Designing a minibinder against a thioredoxin family protein

A tryptophan, with its broad indole ring, sits on a helix of the target, a thioredoxin family protein from Betaproteobacteria. A second tryptophan and an arginine share that helix, and a loop carrying threonine, leucine and isoleucine follows it. The binder facing this site has 67 residues and three helices.

Target sequence: MNPLHRHAVHAAFVCSALFVGFQSTGALAQSTAAKEPLTVVYWSANDCRWCTWWEGTLIGSGGEAKFLKSPEGQSVRYTVVKKPRLSEPHAERDFSAEQRWLWPRVRDQVDGRIRGYPSFSLFQGDKLVVYAIGENEFASKLLPAIKEKLASK

Starting binder: QMSPEEMSAELRRLARQGDARGFARMAREFLARVERDARKEEPSEAERREVREFARDVVREEARYLQ

The predicted pose of the binder on its target:
């Protein structure tokens, strides 16, 4: 008396092809996790001497130009939010259409206060990764964080 | 190596400490550094005047803290 239970089990197992649909669901969930862009936001003001220094080449460090030409600068989105005066808070009008997502965060201090100028925020998607004040911290904190994020893709 | 922005911060620190000699040394280094860096851009005479004026304005502003 030998059971052919393995044949019946195999037939039932084949009918369990419903797991294929479950696999498709899992694949869709994974495909959304890896593609968030890196954005560098440069916080500036019109009467900011050291902002002008970051931006300038003749009178300036050439730091902005050097960064934008670098592999890291070519791999991220770079955008400038510039207010008219250092002494005033950022206002809604300081944000372009492409920067509009940043205004509520600044207004409500979601990511903390912008404490100095020039300063720089690295975002991955809408998550703040690093905030750096001045060219020194750009080089010592923000640039290494960009390199790390690019390497871990 | 200290950047011009760091040199400006050092000028303010020295001024607030009342270190007039240290301030004068840093101011000379700052002026020379800014003018040296600008020469790489092959500036016109008018542009060289602008560079010098910028650097002198920085020193003058920080000197207001000198005690």
């Amino acid at each position: 008396m030998n059971p052919l239970h393995r044949h019946a089990v195999h037939a039932a197992f084949v009918c369990s092809a419903l797991f294929v649909g479950f696999q498709s669901t899992g694949a869709l969930a994974q495909s959304t996790a890896a593609k968030e862009p890196l954005t560098v936001v440069y916080w500036s003001a019109n009467d900011c001497r050291w902002c002008t220094w970051w931006e300038g080449t003749l009178i300036g460090s050439g730091g902005e130009a050097k960064f934008l030409k670098s592999p890291e600068g070519q791999s991220v989105r770079y955008t400038v939010v510039k207010k008219p005066r250092l002494s005033e808070p950022h206002a809604e009008r300081d944000f372009s259409a492409e920067q509009r997502w940043l205004w509520p965060r600044v207004r409500d201090q979601v990511d903390g206060r912008i404490r100095g100028y020039p300063s720089f925020s690295l975002f991955q998607g809408d998550k703040l990764v690093v905030y750096a004040i001045g060219e020194n911290e750009f080089a010592s904190k923000l640039l290494p964080a960009i390199k790390e994020k690019l390497a871990s893709k | 190596q200290m950047s011009p922005e760091e040199m400006s911060a050092e000028l303010r620190r020295l001024a607030r400490q009342g270190d007039a000699r240290g301030f004068a040394r840093m101011a000379r280094e700052f002026l020379a550094r800014v003018e040296r860096d600008a020469r790489k851009e092959e500036p016109s005479e008018a542009e060289r005047r602008e560079v010098r004026e910028f650097a002198r304005d920085v020193v003058r502003e920080e000197a207001r803290y000198l005690q």

Every structure and every change in binding described here comes from computation, and none has been measured.

At the start, the binder's first and second helices lie against the target's tryptophans, Trp50 and Trp53. Its third helix runs from the target's Leu58 and Ile59 to Arg49. All mutations are in the binder, and each design is built on the running best and compared with it.

1. What does E5R do, reversing a charge in the binder's first helix? It is expected to help. The binder's Glu5 lies against the target's Trp50, but it also brings a negative charge close to the target's Glu135. Arg5 keeps the tryptophan contact and forms a hydrogen bond to the backbone of the target's Tyr117. Relief from the like-charge pairing is a plausible source of the gain, and the new bond may contribute. Elsewhere, the binder's Glu6 stops packing against the target's Asn136, and its Phe54 leaves the target's Trp50. This design becomes the running best.

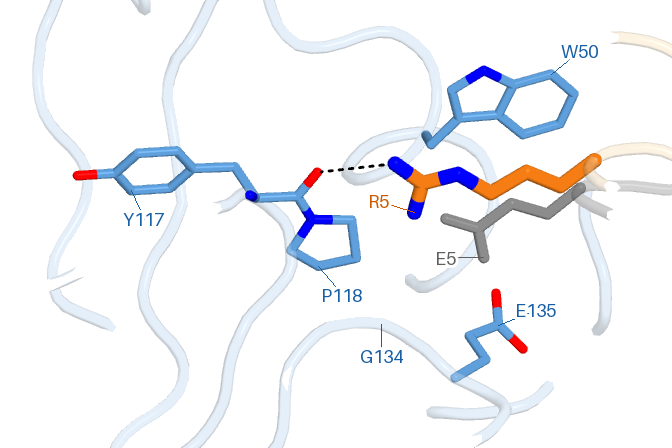
E5R is shown near the target's Trp50, Tyr117 and Glu135, with the old side chain in gray, the new one in orange and target residues in blue. These views use one predicted model apiece and draw its polar contacts as dashes; some don't hold up in repeat predictions, and the text doesn't count them.

2. How does the binder fare with a larger aromatic ring in its third helix, through F54W? This mutation is expected to help, and it is carried forward with Arg5. The binder's Phe54 touches the target's Arg49, Trp53 and Ile59. Trp54 retains these partners, extends to Trp50 and Thr52, and makes a hydrogen bond to the backbone of Arg49. An indole offers more surface than a phenyl ring and has an NH to donate, which probably explains the better fit. The binder's Asp57 also settles against the target's Arg49, and its Val58 against Trp50. The gain comes even though the binder's Arg5 and Glu6 lose their hydrogen bonds to the target.

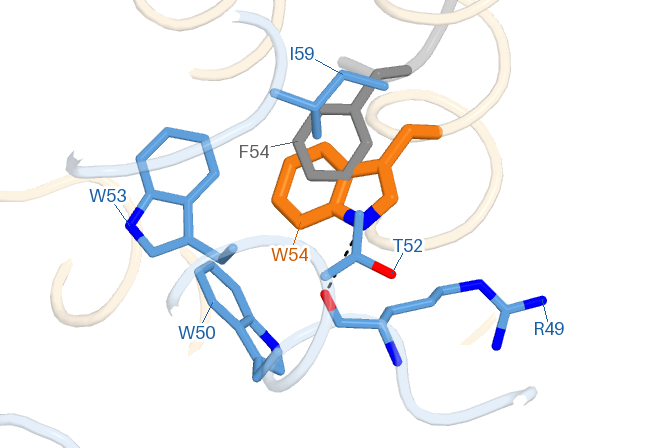
F54W is shown with the target's Arg49, Trp50, Thr52, Trp53 and Ile59.

3. Suppose A38M lengthens a side chain in the second helix while E50A shortens one in the third: what follows? The pair is expected to hurt badly. The binder's Ala38 only grazes the target's Leu58, and methionine does no more. The binder's Glu50 brushes the target's Ile59, whereas alanine has no lasting contact. In addition, the binder's Val34 comes away from the target's Trp53, and its Glu41 from Thr57. The second helix may be sitting less snugly, but the loss cannot be assigned to either mutation alone.

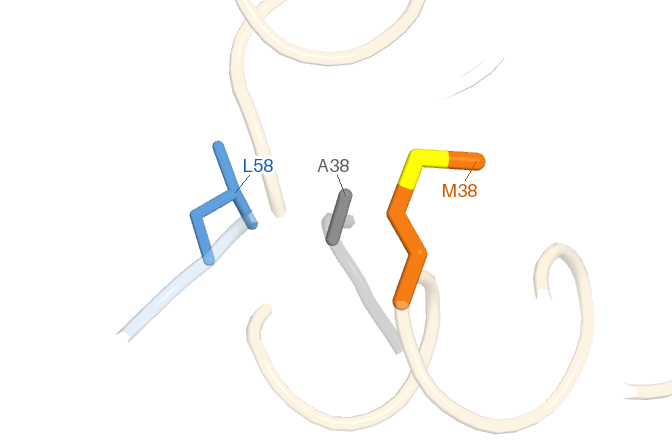
A38M is shown beside the target's Leu58.

4. What comes of E47D, which keeps a negative charge in the third helix on a shorter side chain? A large loss is predicted. Like the glutamate before it, the binder's Asp47 rests against the target's Leu58, and the binder's Glu50 now packs against Ile59. Farther away, however, the binder's Phe30 and Val34 lose their hold on the target's Trp50 and Trp53, respectively. Aspartate has one methylene fewer and is less suited to helices, so it may shift how the binder sits. Charge alone is evidently not enough here.

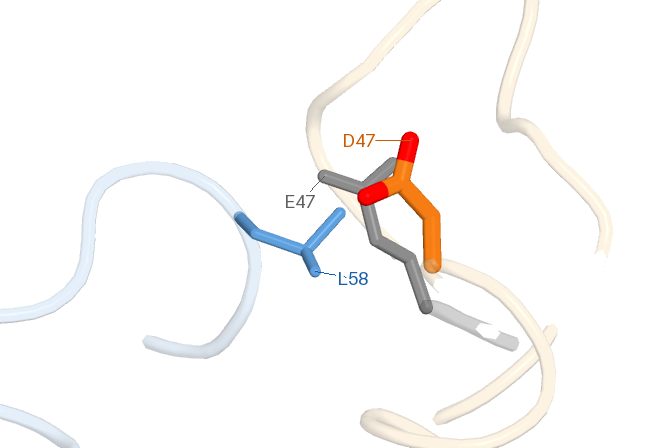
E47D is shown beside the target's Leu58.

5. What happens when R5W adds an aromatic ring to the first helix and V58Q adds an amide to the third? Together they are expected to hurt a great deal. The binder's Trp5 lies on the target's Trp50, as arginine does. The binder's Gln58 also stays on Trp50, but trades valine's packing against the target's Arg49 for a hydrogen bond to it. The binder's Asp57 loses its contact with that arginine. Poorer packing around Arg49 or an awkwardly bulky ring could be responsible, and this design does not separate them. A new hydrogen bond does not guarantee a better prediction.

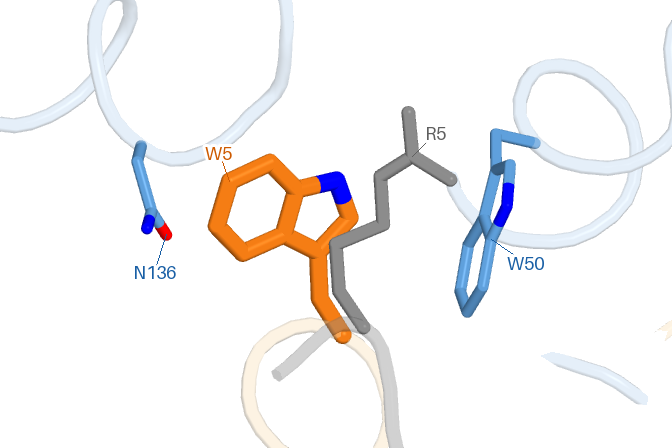
R5W is shown with the target's Trp50 and Asn136.

6. Where do R5A in the first helix and F30H in the second take the design? They are expected to hurt severely, and the binder can no longer be placed on the target with confidence. In the running best, the binder's Arg5 and Phe30 both lie against the target's Trp50. Alanine removes most of one side chain, and histidine makes the other smaller and more polar. Less nonpolar cover for the indole is a reasonable explanation, although there are no dependable new contacts to check it against.

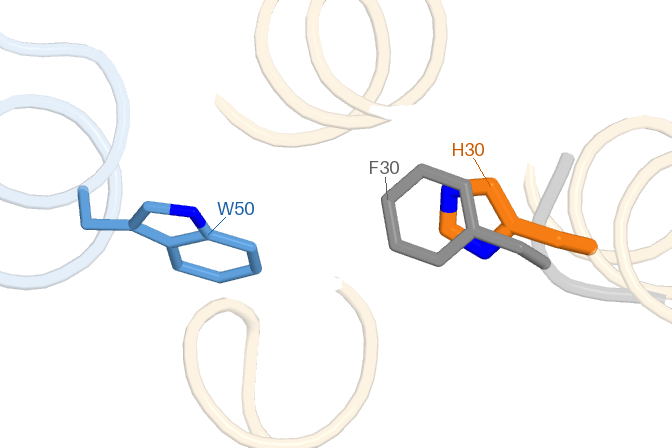
F30H is shown near the target's Trp50, with the variant laid onto the earlier design's pose.

7. What is the effect of pairing E47K with D57E, both in the third helix? Predicted binding falls sharply, and the binder's position becomes uncertain. In the running best, the binder's Glu47 touches the target's Leu58, and its Asp57 touches the target's Arg49. One mutation reverses a charge, while the other only lengthens an acidic side chain. The reversal is the more drastic chemistry, but this design alone cannot say which matters.

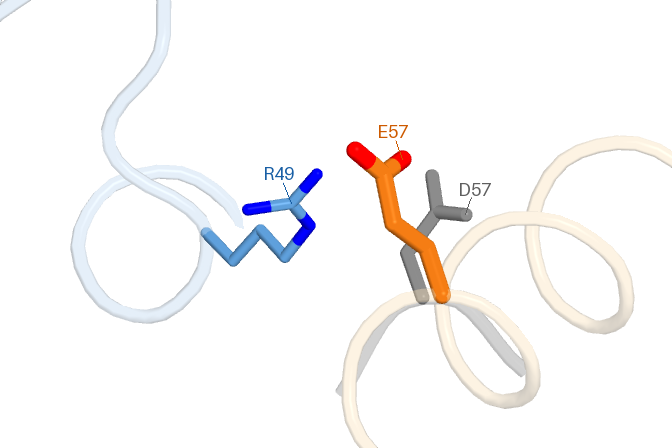
D57E is shown near the target's Arg49, with the variant superimposed on the earlier design's pose.

8. How do two larger nonpolar residues fare, P4L in the first helix and V51M in the third? This combination is expected to hurt greatly, and it yields no trustworthy arrangement of the complex. Beforehand, the binder's Pro4 sits on the target's Trp53, and its Val51 meets the target's Leu58 and Ile59. Proline and valine are compact and have little freedom of movement. Their longer, more flexible replacements may fit these surfaces less well, though either mutation could account for the result.

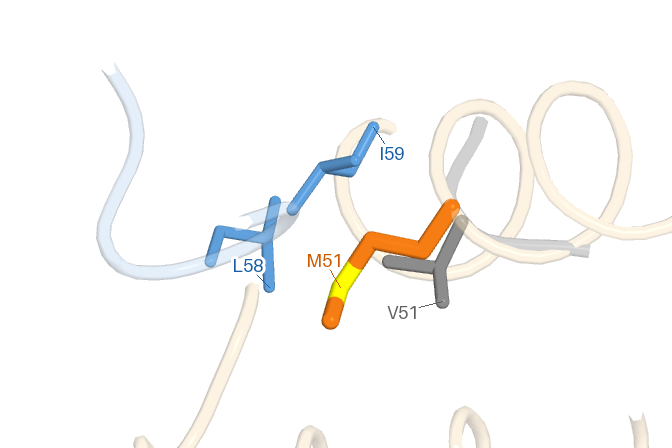
V51M is shown near the target's Leu58 and Ile59, with the variant laid onto the earlier design's pose.

9. What does A38L do on its own in the second helix? It is expected to hurt heavily, leaving the binding mode unresolved. The binder's Ala38 is just within reach of the target's Leu58, so a leucine might seem a natural way to add hydrophobic contact. Yet this result, like the one involving methionine in design 3, is consistent with a position that has little spare room. The crowding, if there is any, could be within the binder itself.

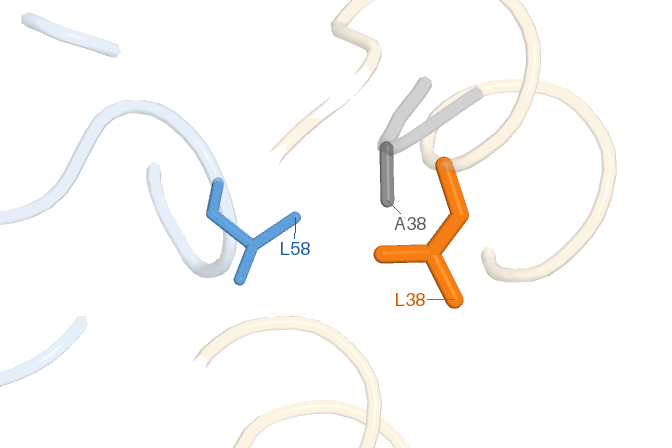
A38L is shown near the target's Leu58, with the variant placed in the earlier design's pose.

10. And if V51A trims a side chain in the third helix? The prediction is far worse, with no reliable placement of the binder. The binder's Val51 presents a small branched surface to the target's Leu58 and Ile59. Alanine lacks both of valine's methyl branches, so it probably leaves these nonpolar loop residues without a close partner. Its strong preference for helices does not appear to compensate.

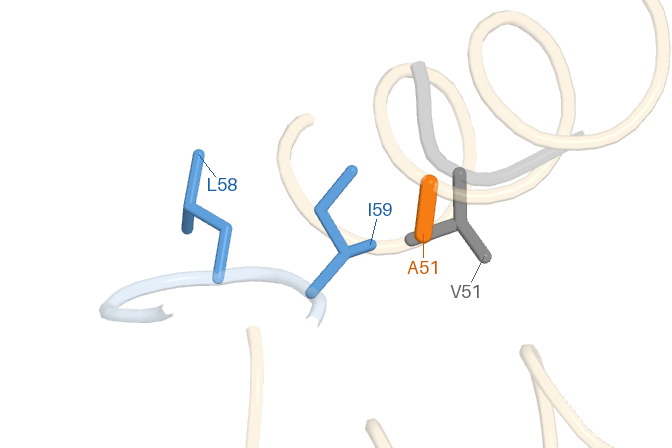
V51A is shown with the target's Leu58 and Ile59.

11. What does E47K do when Asp57 is left as it is? Alone, it is expected to hurt badly, and again the complex has no well-defined arrangement. This mutation is therefore sufficient for a loss like that in design 7, while the effect of D57E stays unknown. Lysine has methylenes that could lie against the target's Leu58, as those of the binder's Glu47 do, so that contact does not explain the result. Taken with the aspartate variant, it suggests that both length and charge matter.

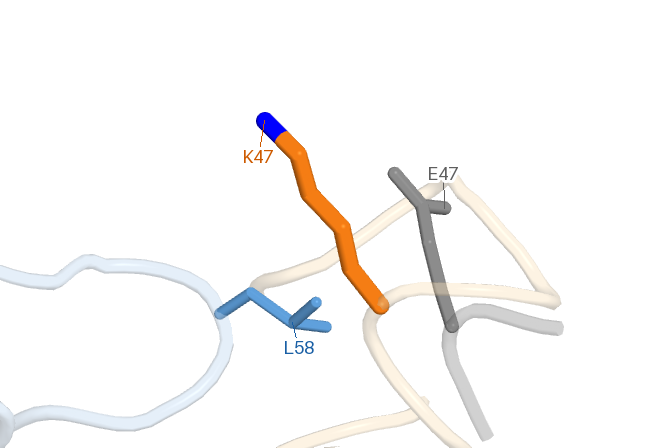
E47K is shown near the target's Leu58, with the variant overlaid on the earlier design's pose.

12. How does the design respond to E41D, a shorter acid in the second helix? This is expected to hurt considerably. The binder's Glu41 reaches the target's Thr57 and Leu58, but aspartate keeps no stable contact with the target. The binder's Pro43, in the neighboring loop, also loses Leu58, although its Glu50 gains packing against the target's Ile59. Glutamate's extra length seems to be what lets this part of the binder meet the target's loop.

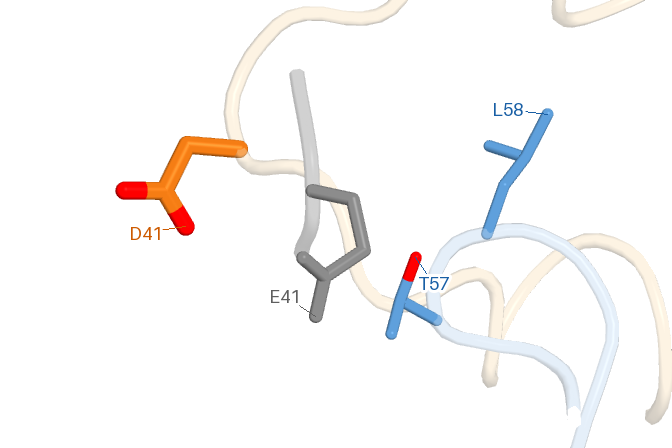
E41D is shown with the target's Thr57 and Leu58.

13. What difference does one added carbon make, with V51I in the third helix? The difference is large, and it is expected to hurt. The binder's Ile51 still touches the target's Leu58 and Ile59, just as valine does. But the binder's Glu41 loses the target's Thr57, and its Pro43 loses Leu58, as though the extra bulk holds the loop away. With alanine faring poorly too, and methionine doing so in a pair, this position appears to call for valine's particular size.

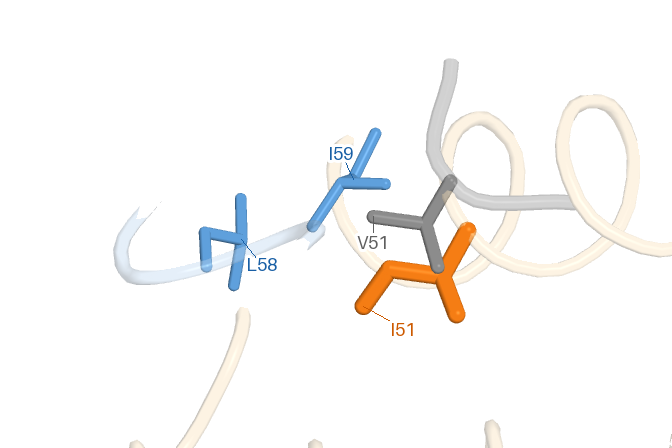
V51I is shown with the target's Leu58 and Ile59.

14. What if two acids in the third helix turn nonpolar, through E47L and D57F? A steep drop in binding is predicted, and the binder finds no convincing position. The mutations replace the binder's Glu47, beside the target's Leu58, and its Asp57, beside the target's Arg49. In principle, leucine can pack with leucine and an aromatic ring with arginine, but nothing here shows either happening. The result agrees with a preference for Glu47, though Phe57 may share the responsibility.

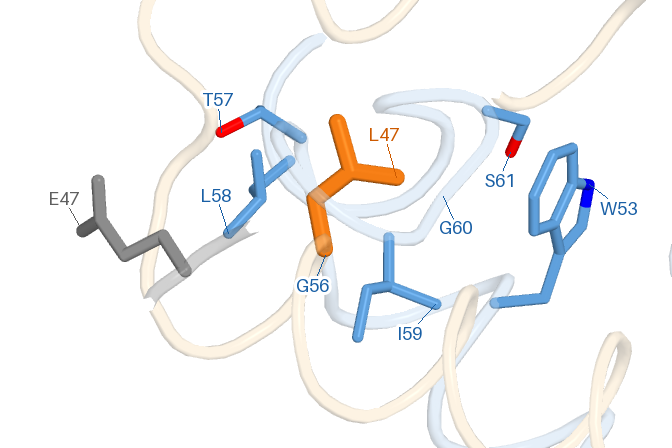
E47L is shown near the target's Trp53, Thr57, Leu58 and Ile59, with the variant laid onto the earlier design's pose.

15. How do E47R and E61K, which put positive charges along the third helix, affect the design? They are expected to hurt severely, and the modelled placement is too uncertain to read. In the running best, the binder's Glu47 rests on the target's Leu58, and its Glu61 forms a salt bridge with the target's Arg49. Lysine cannot make that bridge and could repel the arginine, while Arg47 repeats the charge reversal of design 11. Both are plausible causes, and their shares are unknown.

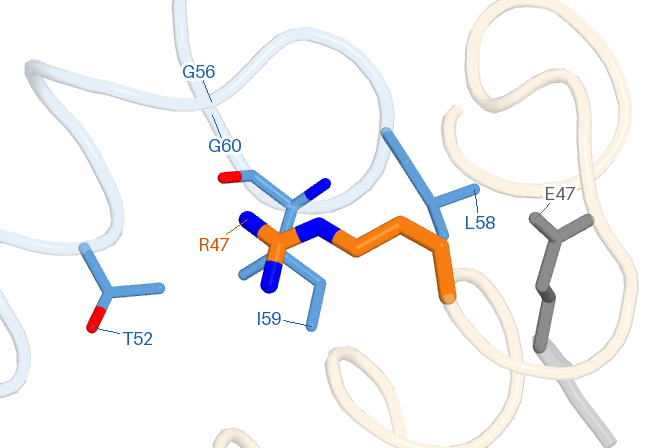
E47R is shown near the target's Thr52, Leu58 and Ile59, with the variant superimposed on the earlier design's pose.

16. What results from R5L in the first helix together with D57G in the third? The pair is expected to help, and this design becomes the running best. The binder's Leu5 takes over arginine's contact with the target's Trp50, offering a wholly nonpolar surface to the ring. Gly57 has only a faint contact with the target's Arg49, where aspartate packs against it, and the binder's Arg60 now brings a like charge near that arginine. Neither change around Arg49 looks favorable, so leucine is the easier explanation. Still, the gain belongs to the two mutations together.

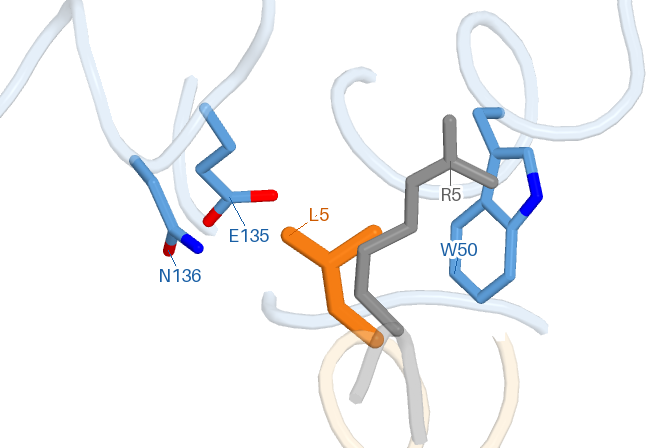
R5L is shown with the target's Trp50, Glu135 and Asn136.

17. What does L5S do, placing a small polar residue at the same position in the first helix? It is expected to hurt, so leucine stays. The binder's Ser5 still touches the target's Trp50, but it has much less nonpolar surface to lay against the indole. Because Gly57 is present in both designs, this comparison isolates a predicted preference for leucine over serine. It does not settle how much leucine contributes relative to arginine.

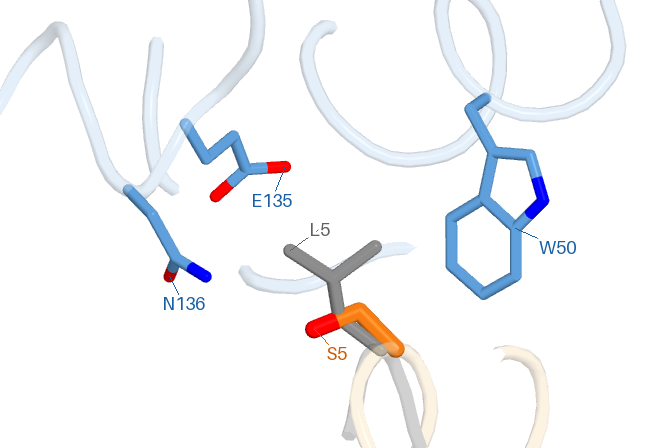
L5S is shown with the target's Trp50, Glu135 and Asn136.

The best design overall is design 16, which differs from the start by E5L, F54W and D57G. It is predicted to bind far better than the starting binder, and its interface is modelled with confidence.

Final binder: QMSPLEMSAELRRLARQGDARGFARMAREFLARVERDARKEEPSEAERREVREWARGVVREEARYLQ

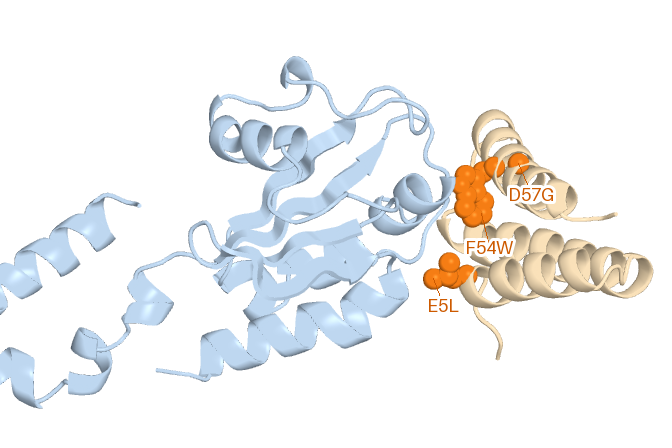
The whole final complex is shown with the target in pale blue, the binder in pale orange and the side chains that differ from the start as orange spheres.

For this target, the predictions favor nonpolar and aromatic cover over its helix. Tryptophan at binder position 54 is central, spanning the target's Arg49, Trp50, Thr52, Trp53 and Ile59 and hydrogen bonding to the backbone. Leucine suits binder position 5, where it joins Ser8, Phe30 and Val58 around the target's Trp50, while the binder's Pro4 covers Trp53 and its Glu61 pairs with Arg49. At position 5, the predictions argue against serine, and against an acid close to the target's Glu135. Gly57 is compatible with the best design, but is never tested alone.

Around the target's Thr57, Leu58 and Ile59, the predictions favor an exact fit: full-length glutamates at binder positions 41 and 47, valine at 51 and a small alanine at 38, with Pro43 alongside. The changes they warn against are shortening either glutamate, reversing the charge at 47, enlarging 38, and making 51 either larger or smaller.